Mutating a minibinder against a Nocardiopsis HTH marR-type domain-containing protein

The target is an HTH marR-type domain-containing protein from Nocardiopsis.

Target sequence: MAGRSSRYWLQHLDRLIDGGFDRMLEGRGLTRRHWQIVHSLNQEPLSVQDLETRVAPFLADDVSDLAPDIDELRERGWVVSRTDGRLALTDKGESVHDELWQEVQDHRARVTQDISAEEYQATVDVLSRMAGNEERR

Starting binder: DMYLFKMIKFLRKIESNPKIFARKFPDEKDRKEFGKILEKFENAKTEKEVDDALKELKELFEKNGIDAEKYFEFYFSQELL

Co-folded model of the target and the binder:
Amino acid sequence: MAGRSSRYWLQHLDRLIDGGFDRMLEGRGLTRRHWQIVHSLNQEPLSVQDLETRVAPFLADDVSDLAPDIDELRERGWVVSRTDGRLALTDKGESVHDELWQEVQDHRARVTQDISAEEYQATVDVLSRMAGNEERR
Amino acid sequence: DMYLFKMIKFLRKIESNPKIFARKFPDEKDRKEFGKILEKFENAKTEKEVDDALKELKELFEKNGIDAEKYFEFYFSQELL
């Protein structure tokens, strides 16, 4: 712990945060794509095309095709097609969303446990300034 | 201005998926305008220049049926900390 660089801690924390959330999803039989679809539809009903557009920045090198993931969520009873053709969450889907969103908030709270808001904001500010210095080169 | 770097990264990810980019911005003039707005963010030196670029981006998104606030909220909601 002592003597390790800031680069080590940045990489290690990043892996721990992502890994923790992914394991929570896997324990529920879910993927990041399932979460992304569910959160998008919680914001508003969306056509399949609009949903694909919203999720697109998180699709690595794949062409966007969310149909299998959408079909799985339909089979679970969480997603339904409305008469206007837009996808929406069912009441069960909204309940699942709220549970997952609470898990996100709980995860964030655990990571910052015993860290003041001032310490957190100062950390973000310092990291932001370091990134800015490098980008201006 | 606190999220300018994240904004630029986000816009580049949209532009880098040519199938989705062309589908959501079917008018070539709008795709060209998207590129010009991205350049304005990349070159912005003042808060006014950032604010002007944000206004243009929001107008372009709304023209193409995109709620900019929901897009950005979704993008940032995927940041786990």

All structures and binding effects here are computed predictions, and none has been measured.

Should K13G+Y71Q be adopted, the target is predicted to be held more tightly. In the binder's fifth helix, Y71 lies against target T53 and R54, while Q71 keeps the R54 contact and hydrogen bonds to its backbone. In the first helix, G13 gives up most of the lysine's contact with target P57, which binder I14 now meets. Either mutation could be responsible, and this candidate becomes the parent sequence.

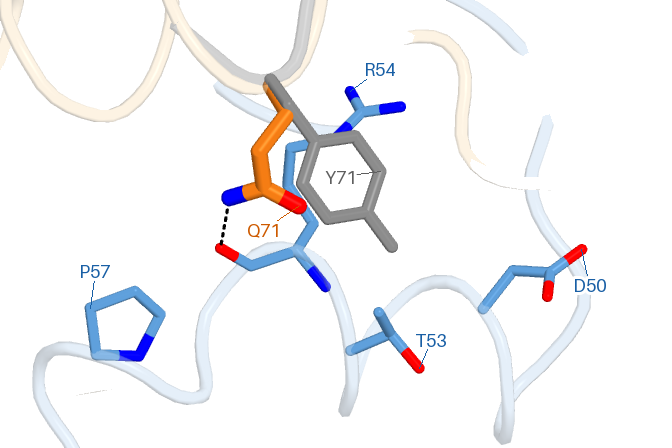
Y71Q near target T53, R54 and P57, with the old side chain gray, the new one orange and target residues blue. Throughout, dashed lines are the polar contacts of just the one model drawn; the description keeps to bonds found in a majority of the models.

Against the target, the D1Y+K70N form is predicted to perform far worse than the parent sequence. Binder D1 only grazes target S128, whereas K70, in the fifth helix, rests on target Q43 and E44. That makes K70N the likelier cause, but the candidate cannot be placed reliably on the target, so there are no new contacts to compare.

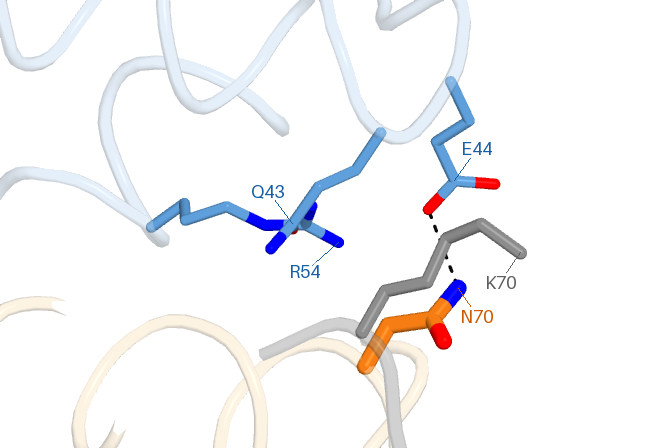
K70N beside target Q43, E44 and R54.

There is reason to expect that F5I+Q78L makes binding much weaker. In the parent sequence, first-helix F5 brushes target A131 and E135, and fifth-helix Q78 leans on target F58. The mutations remove an aromatic ring and a polar amide, but with no trustworthy bound structure the loss stays unexplained.

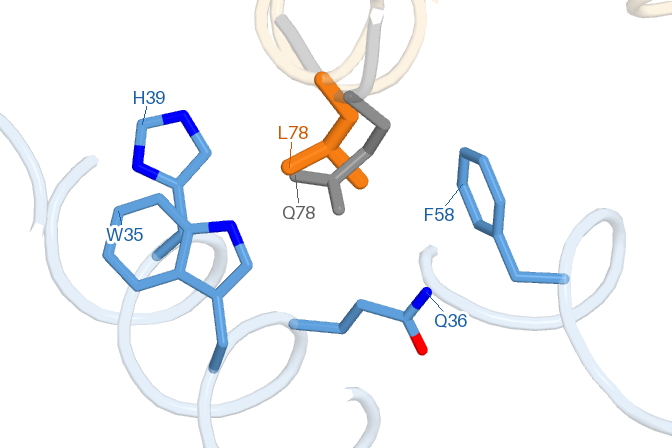
Q78L with target W35, Q36, H39 and F58.

F10N+D67N on the binder: predicted binding up versus the parent sequence. Binder D67 sits in a loop near the negative charge of target E44, so neutral asparagine plausibly relieves a repulsion. In the first helix, N10 still touches target P57, suggesting that the phenyl ring is dispensable. Both mutations carry forward.

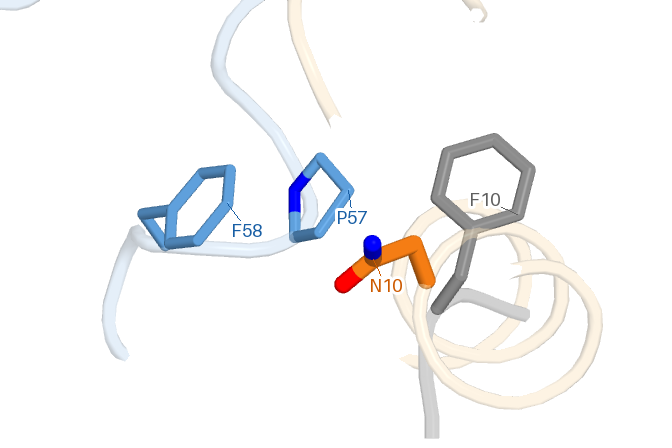
F10N next to target P57 and F58.

Should F5T+G13V be adopted, expect the target to be held more weakly. Binder F5 now lies across target S128, G132 and E135, and the smaller threonine makes no lasting contact. V13 adds packing against target P57, so the lost aromatic surface is a plausible cause, though it is not tested alone.

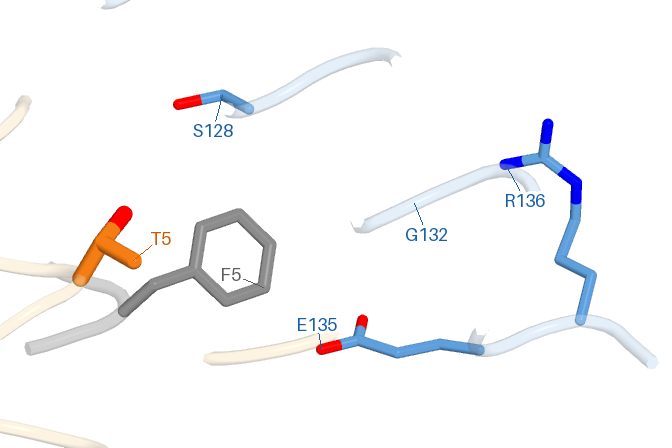
F5T near target S128, G132 and E135.

Against the target, the K70A form is modelled to perform worse than the parent sequence. Alanine keeps the hydrogen bond from its own backbone to target Q43, but loses the bond to Q43's backbone and the packing on Q43 and E44. Binder N67 picks up a hydrogen bond to target E44, apparently too little to replace the long, positive side chain.

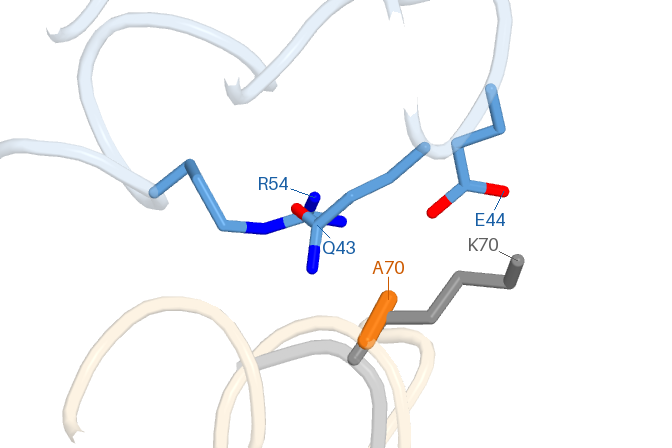
K70A alongside target Q43, E44 and R54.

There is reason to expect that R23E+L81R weakens binding greatly. In the binder's second helix, R23 forms a salt bridge with target E52 and bonds to the backbone of target Q49; glutamate does neither. At the binder's tip, L81 sits among target I17, V111 and Y120. Arginine leaves that hydrophobic patch for target F21 and R32, gaining a salt bridge with target D18 but approaching R32's positive charge. Both mutations may contribute.

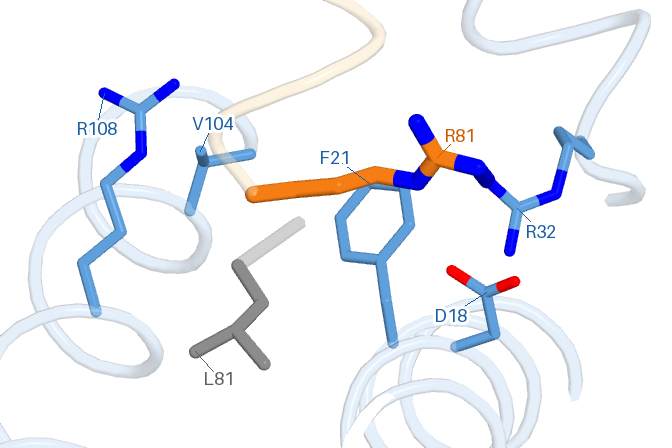
L81R near target D18, F21 and R32, with the old binder laid onto the new pose.

Y75V+Q78Y on the binder: predicted binding sharply down. In the fifth helix, V75 retains the tyrosine's contacts with target P57 and F58, while Y78 adds packing on target W35 and Q36 and a hydrogen bond to Q36. These local gains do not explain the result. Binder K70 loses part of its hold on target Q43 and E44, so the helix may be seated less well.

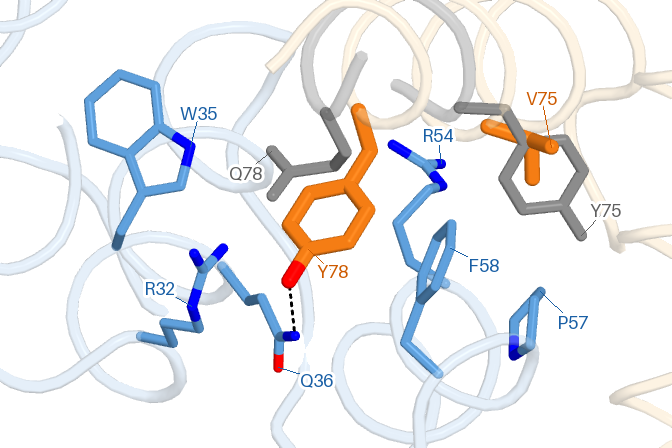
Y75V+Q78Y among target W35, Q36, P57 and F58.

Should D1S+S16K be adopted, the prediction is a tighter hold on the target. Binder S16, in the first helix, has no stable partner, whereas lysine reaches D61 in a target loop and forms a salt bridge. S1 only skims target S128, as D1 does. The new charge pair is the more visible explanation, though removing the terminal aspartate could also help. Both join the parent sequence.

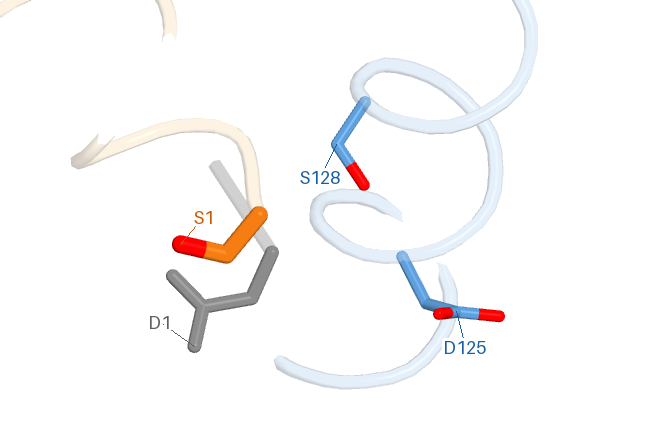
D1S close to target D125 and S128.

Against the target, the Y75T+L80K form is predicted to perform about on a par with the parent sequence. T75 keeps target F58 but lets go of P57. In the binder's tail, L80 touches target I17, F21 and H107; lysine keeps I17 and pairs with target D18, at the price of lying near target R32. Gains and losses may cancel, and neither mutation is kept.

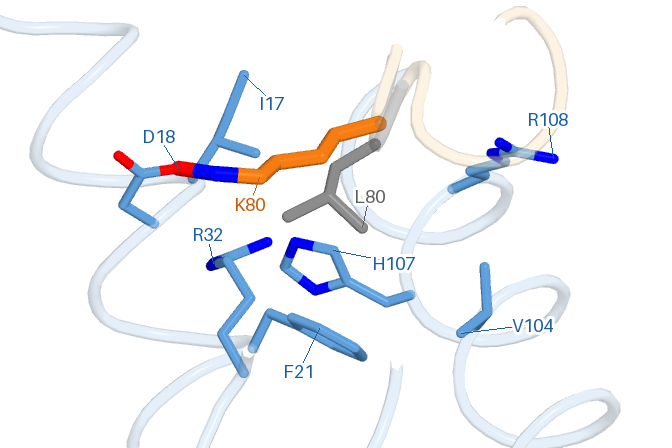
L80K among target I17, D18, F21, R32 and H107.

There is reason to expect that N10T+K70E makes binding far weaker. T10 keeps target P57 and adds F58. E70 still rests on target Q43 and E44 and hydrogen bonds to Q43, but no longer to its backbone. Placing an acid beside target E44 is probably unfavorable even with the packing preserved.

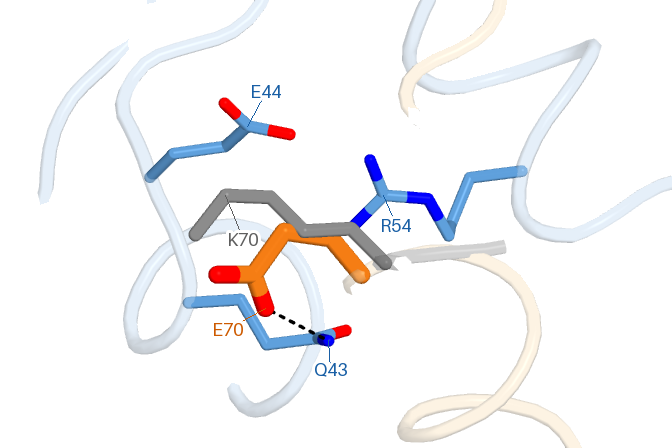
K70E next to target Q43, E44 and R54.

F5K+L81M on the binder: computed binding far down. K5 trades the phenylalanine's packing for a salt bridge with target E135. M81 moves from target I17, V111 and Y120 to F21, W35 and V104, and the backbones of binder F76 and E79 lose their bonds to target R108. The displaced tail suggests that leucine's branched shape matters as well as its hydrophobicity, though F5K may share the blame.

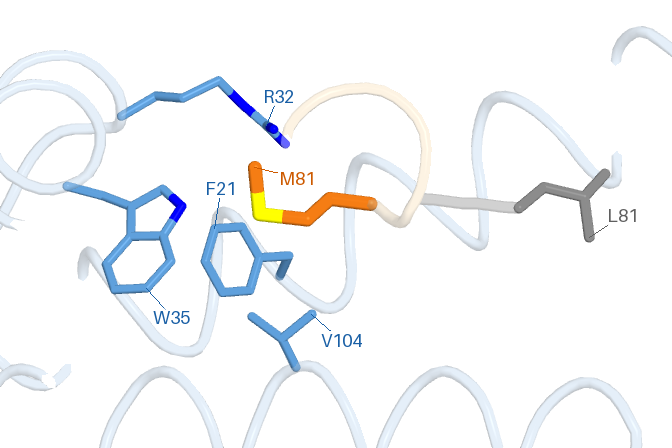
L81M near target F21, W35 and V104, with the old binder superimposed on the new pose.

Should I20H+L80I be adopted, the target is expected to be held far more weakly. In the second helix, binder I20 covers target E52, T53 and A56; the more polar histidine keeps only A56 and adds L59. I80 exchanges target F21 for R108. Binder K24 also loses its salt bridge with target D50, so a loosened second helix may account for part of the drop.

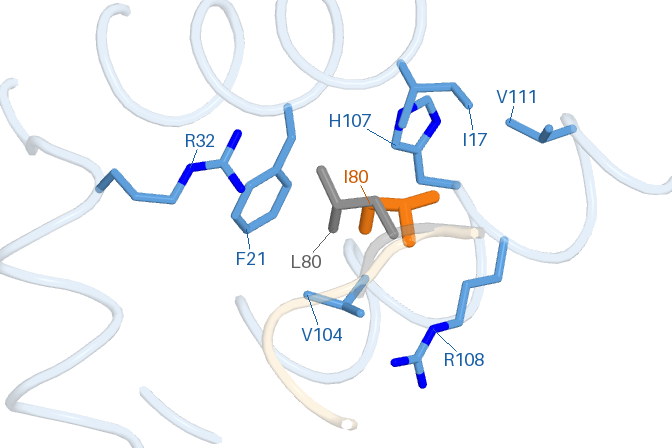
L80I with target I17, F21, H107 and R108.

Against the target, the M2F+R23Y form is computed to perform worse than the parent sequence. Near the binder's N-terminus, flexible M2 spans target V124, L127 and S128, while phenylalanine reaches only S128. Y23 stays against target Q49 but loses the hydrogen bond to it and the salt bridge with target E52. Neither ring appears to replace what is removed.

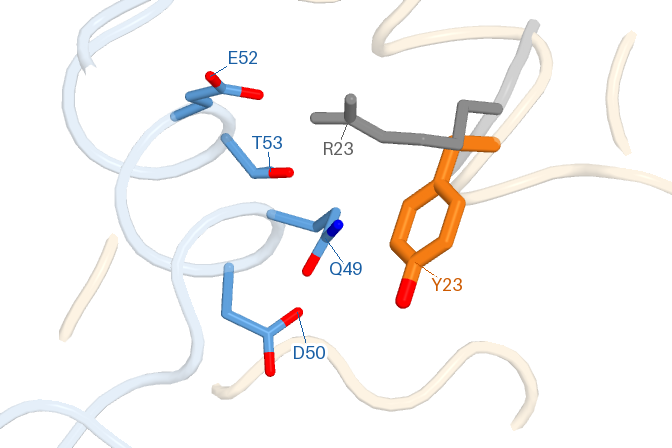
R23Y beside target Q49, D50, E52 and T53.

There is reason to expect that K19D+L80H makes binding weaker. In the second helix, D19 meets target S64, where lysine has no consistent contact. H80 keeps target F21 and bonds through its backbone to target R108, but leaves I17 and H107. Reduced hydrophobic packing may be the cost, although contacts around the second helix also rearrange.

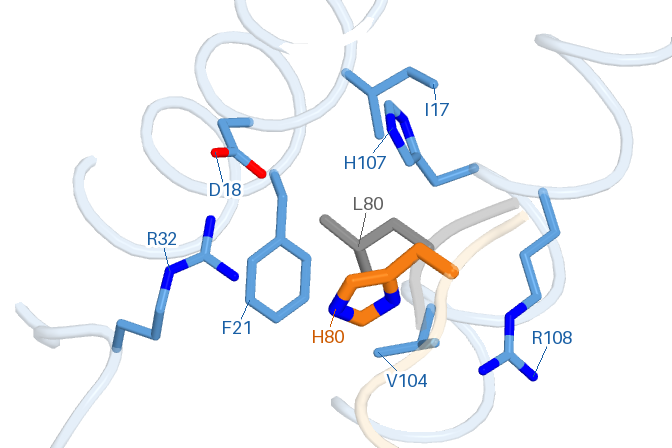
L80H among target I17, F21, H107 and R108.

E79Q on the binder: predicted binding up versus the parent sequence. This tail residue bonds to target R108 through its backbone both before and after losing its negative charge. Elsewhere, binder N10 gains a hydrogen bond to the backbone of target P57, while binder Y75 and Q78 lose contacts with target P57 and Q36, respectively. The contacts give no clear reason for the gain. E79Q is carried forward.

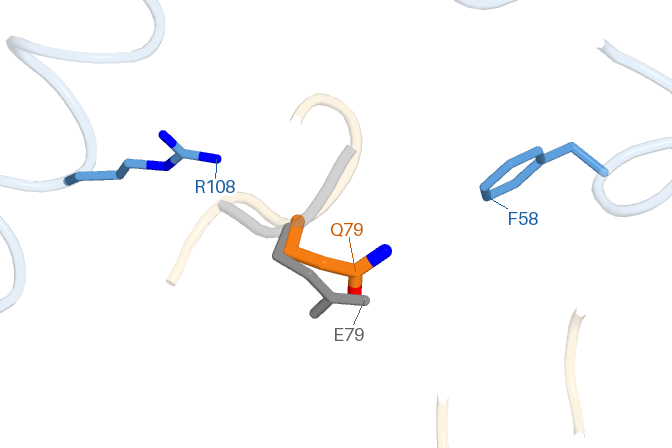
E79Q with target F58 and R108.

Should N10Y+I66F be adopted, expect a much weaker hold on the target. Y10 still touches target P57 and F58 but lacks the asparagine's bond to the P57 backbone. In a binder loop, F66 meets target T53 just as isoleucine does. Binder R23 loses target Q49 and binder E73 loses its bond to target H39, suggesting that the added bulk shifts the wider interface. Neither mutation is kept.

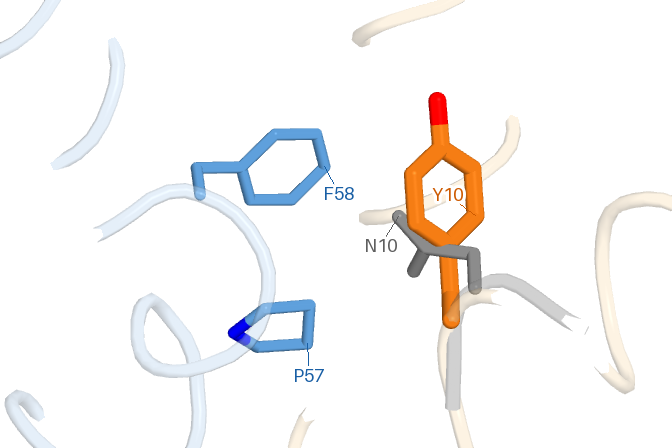
N10Y against target P57 and F58.

The best design overall carries D1S+F10N+K13G+S16K+D67N+Y71Q+E79Q. It is predicted to bind far better than the starting binder, with a confidently modelled interface.

Final sequence: SMYLFKMIKNLRGIEKNPKIFARKFPDEKDRKEFGKILEKFENAKTEKEVDDALKELKELFEKNGINAEKQFEFYFSQQLL

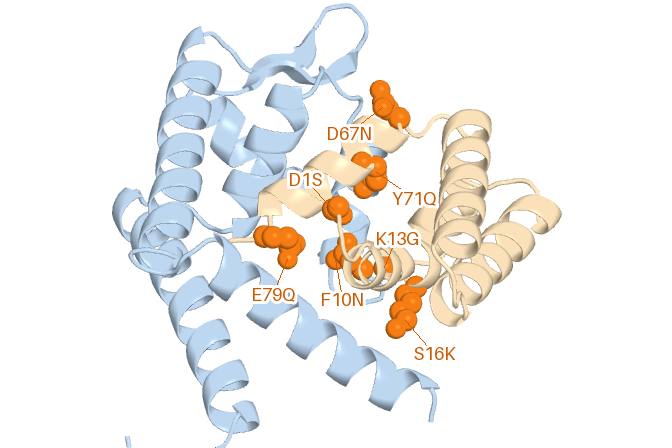
The whole final complex, with the target pale blue, the binder pale orange and side chains that differ from the start as orange spheres.

The predictions favor a binder whose fifth helix combines an aromatic anchor with polar contacts. F74 sits among target Q36, H39, R54, V55 and F58, while Q71 bonds to the target's R54 backbone and E73 and S77 bond to target H39. Binder positions 73, 74 and 77 are never varied, so their roles rest on contacts alone. Lysine is favored at 70, where alanine by itself lowers predicted binding.

Charge appears to work best when matched to the target's acidic residues: binder K16, R23 and K24 for target D61, E52 and D50, and neutral N67 near target E44, although the K16 pair is not a steady feature of the final model. Around the target's E52 to F58 stretch, the predictions favor a small hydrogen-bonding residue at binder position 10 and aliphatic side chains at 14, 20 and 66. In the tail, they favor neutral Q79 and leucines at 80 and 81 against target I17, F21, V111 and Y120, with lysine tolerated at 80 alongside Y75T.

On the binder, the predictions argue against an acid at 70 or 23, replacing F5, Q78 or L81, and adding aromatic bulk at 2, 10, 23 or 66. Those warnings come from paired mutations, so each is less certain than the preferences for K70 and Q79.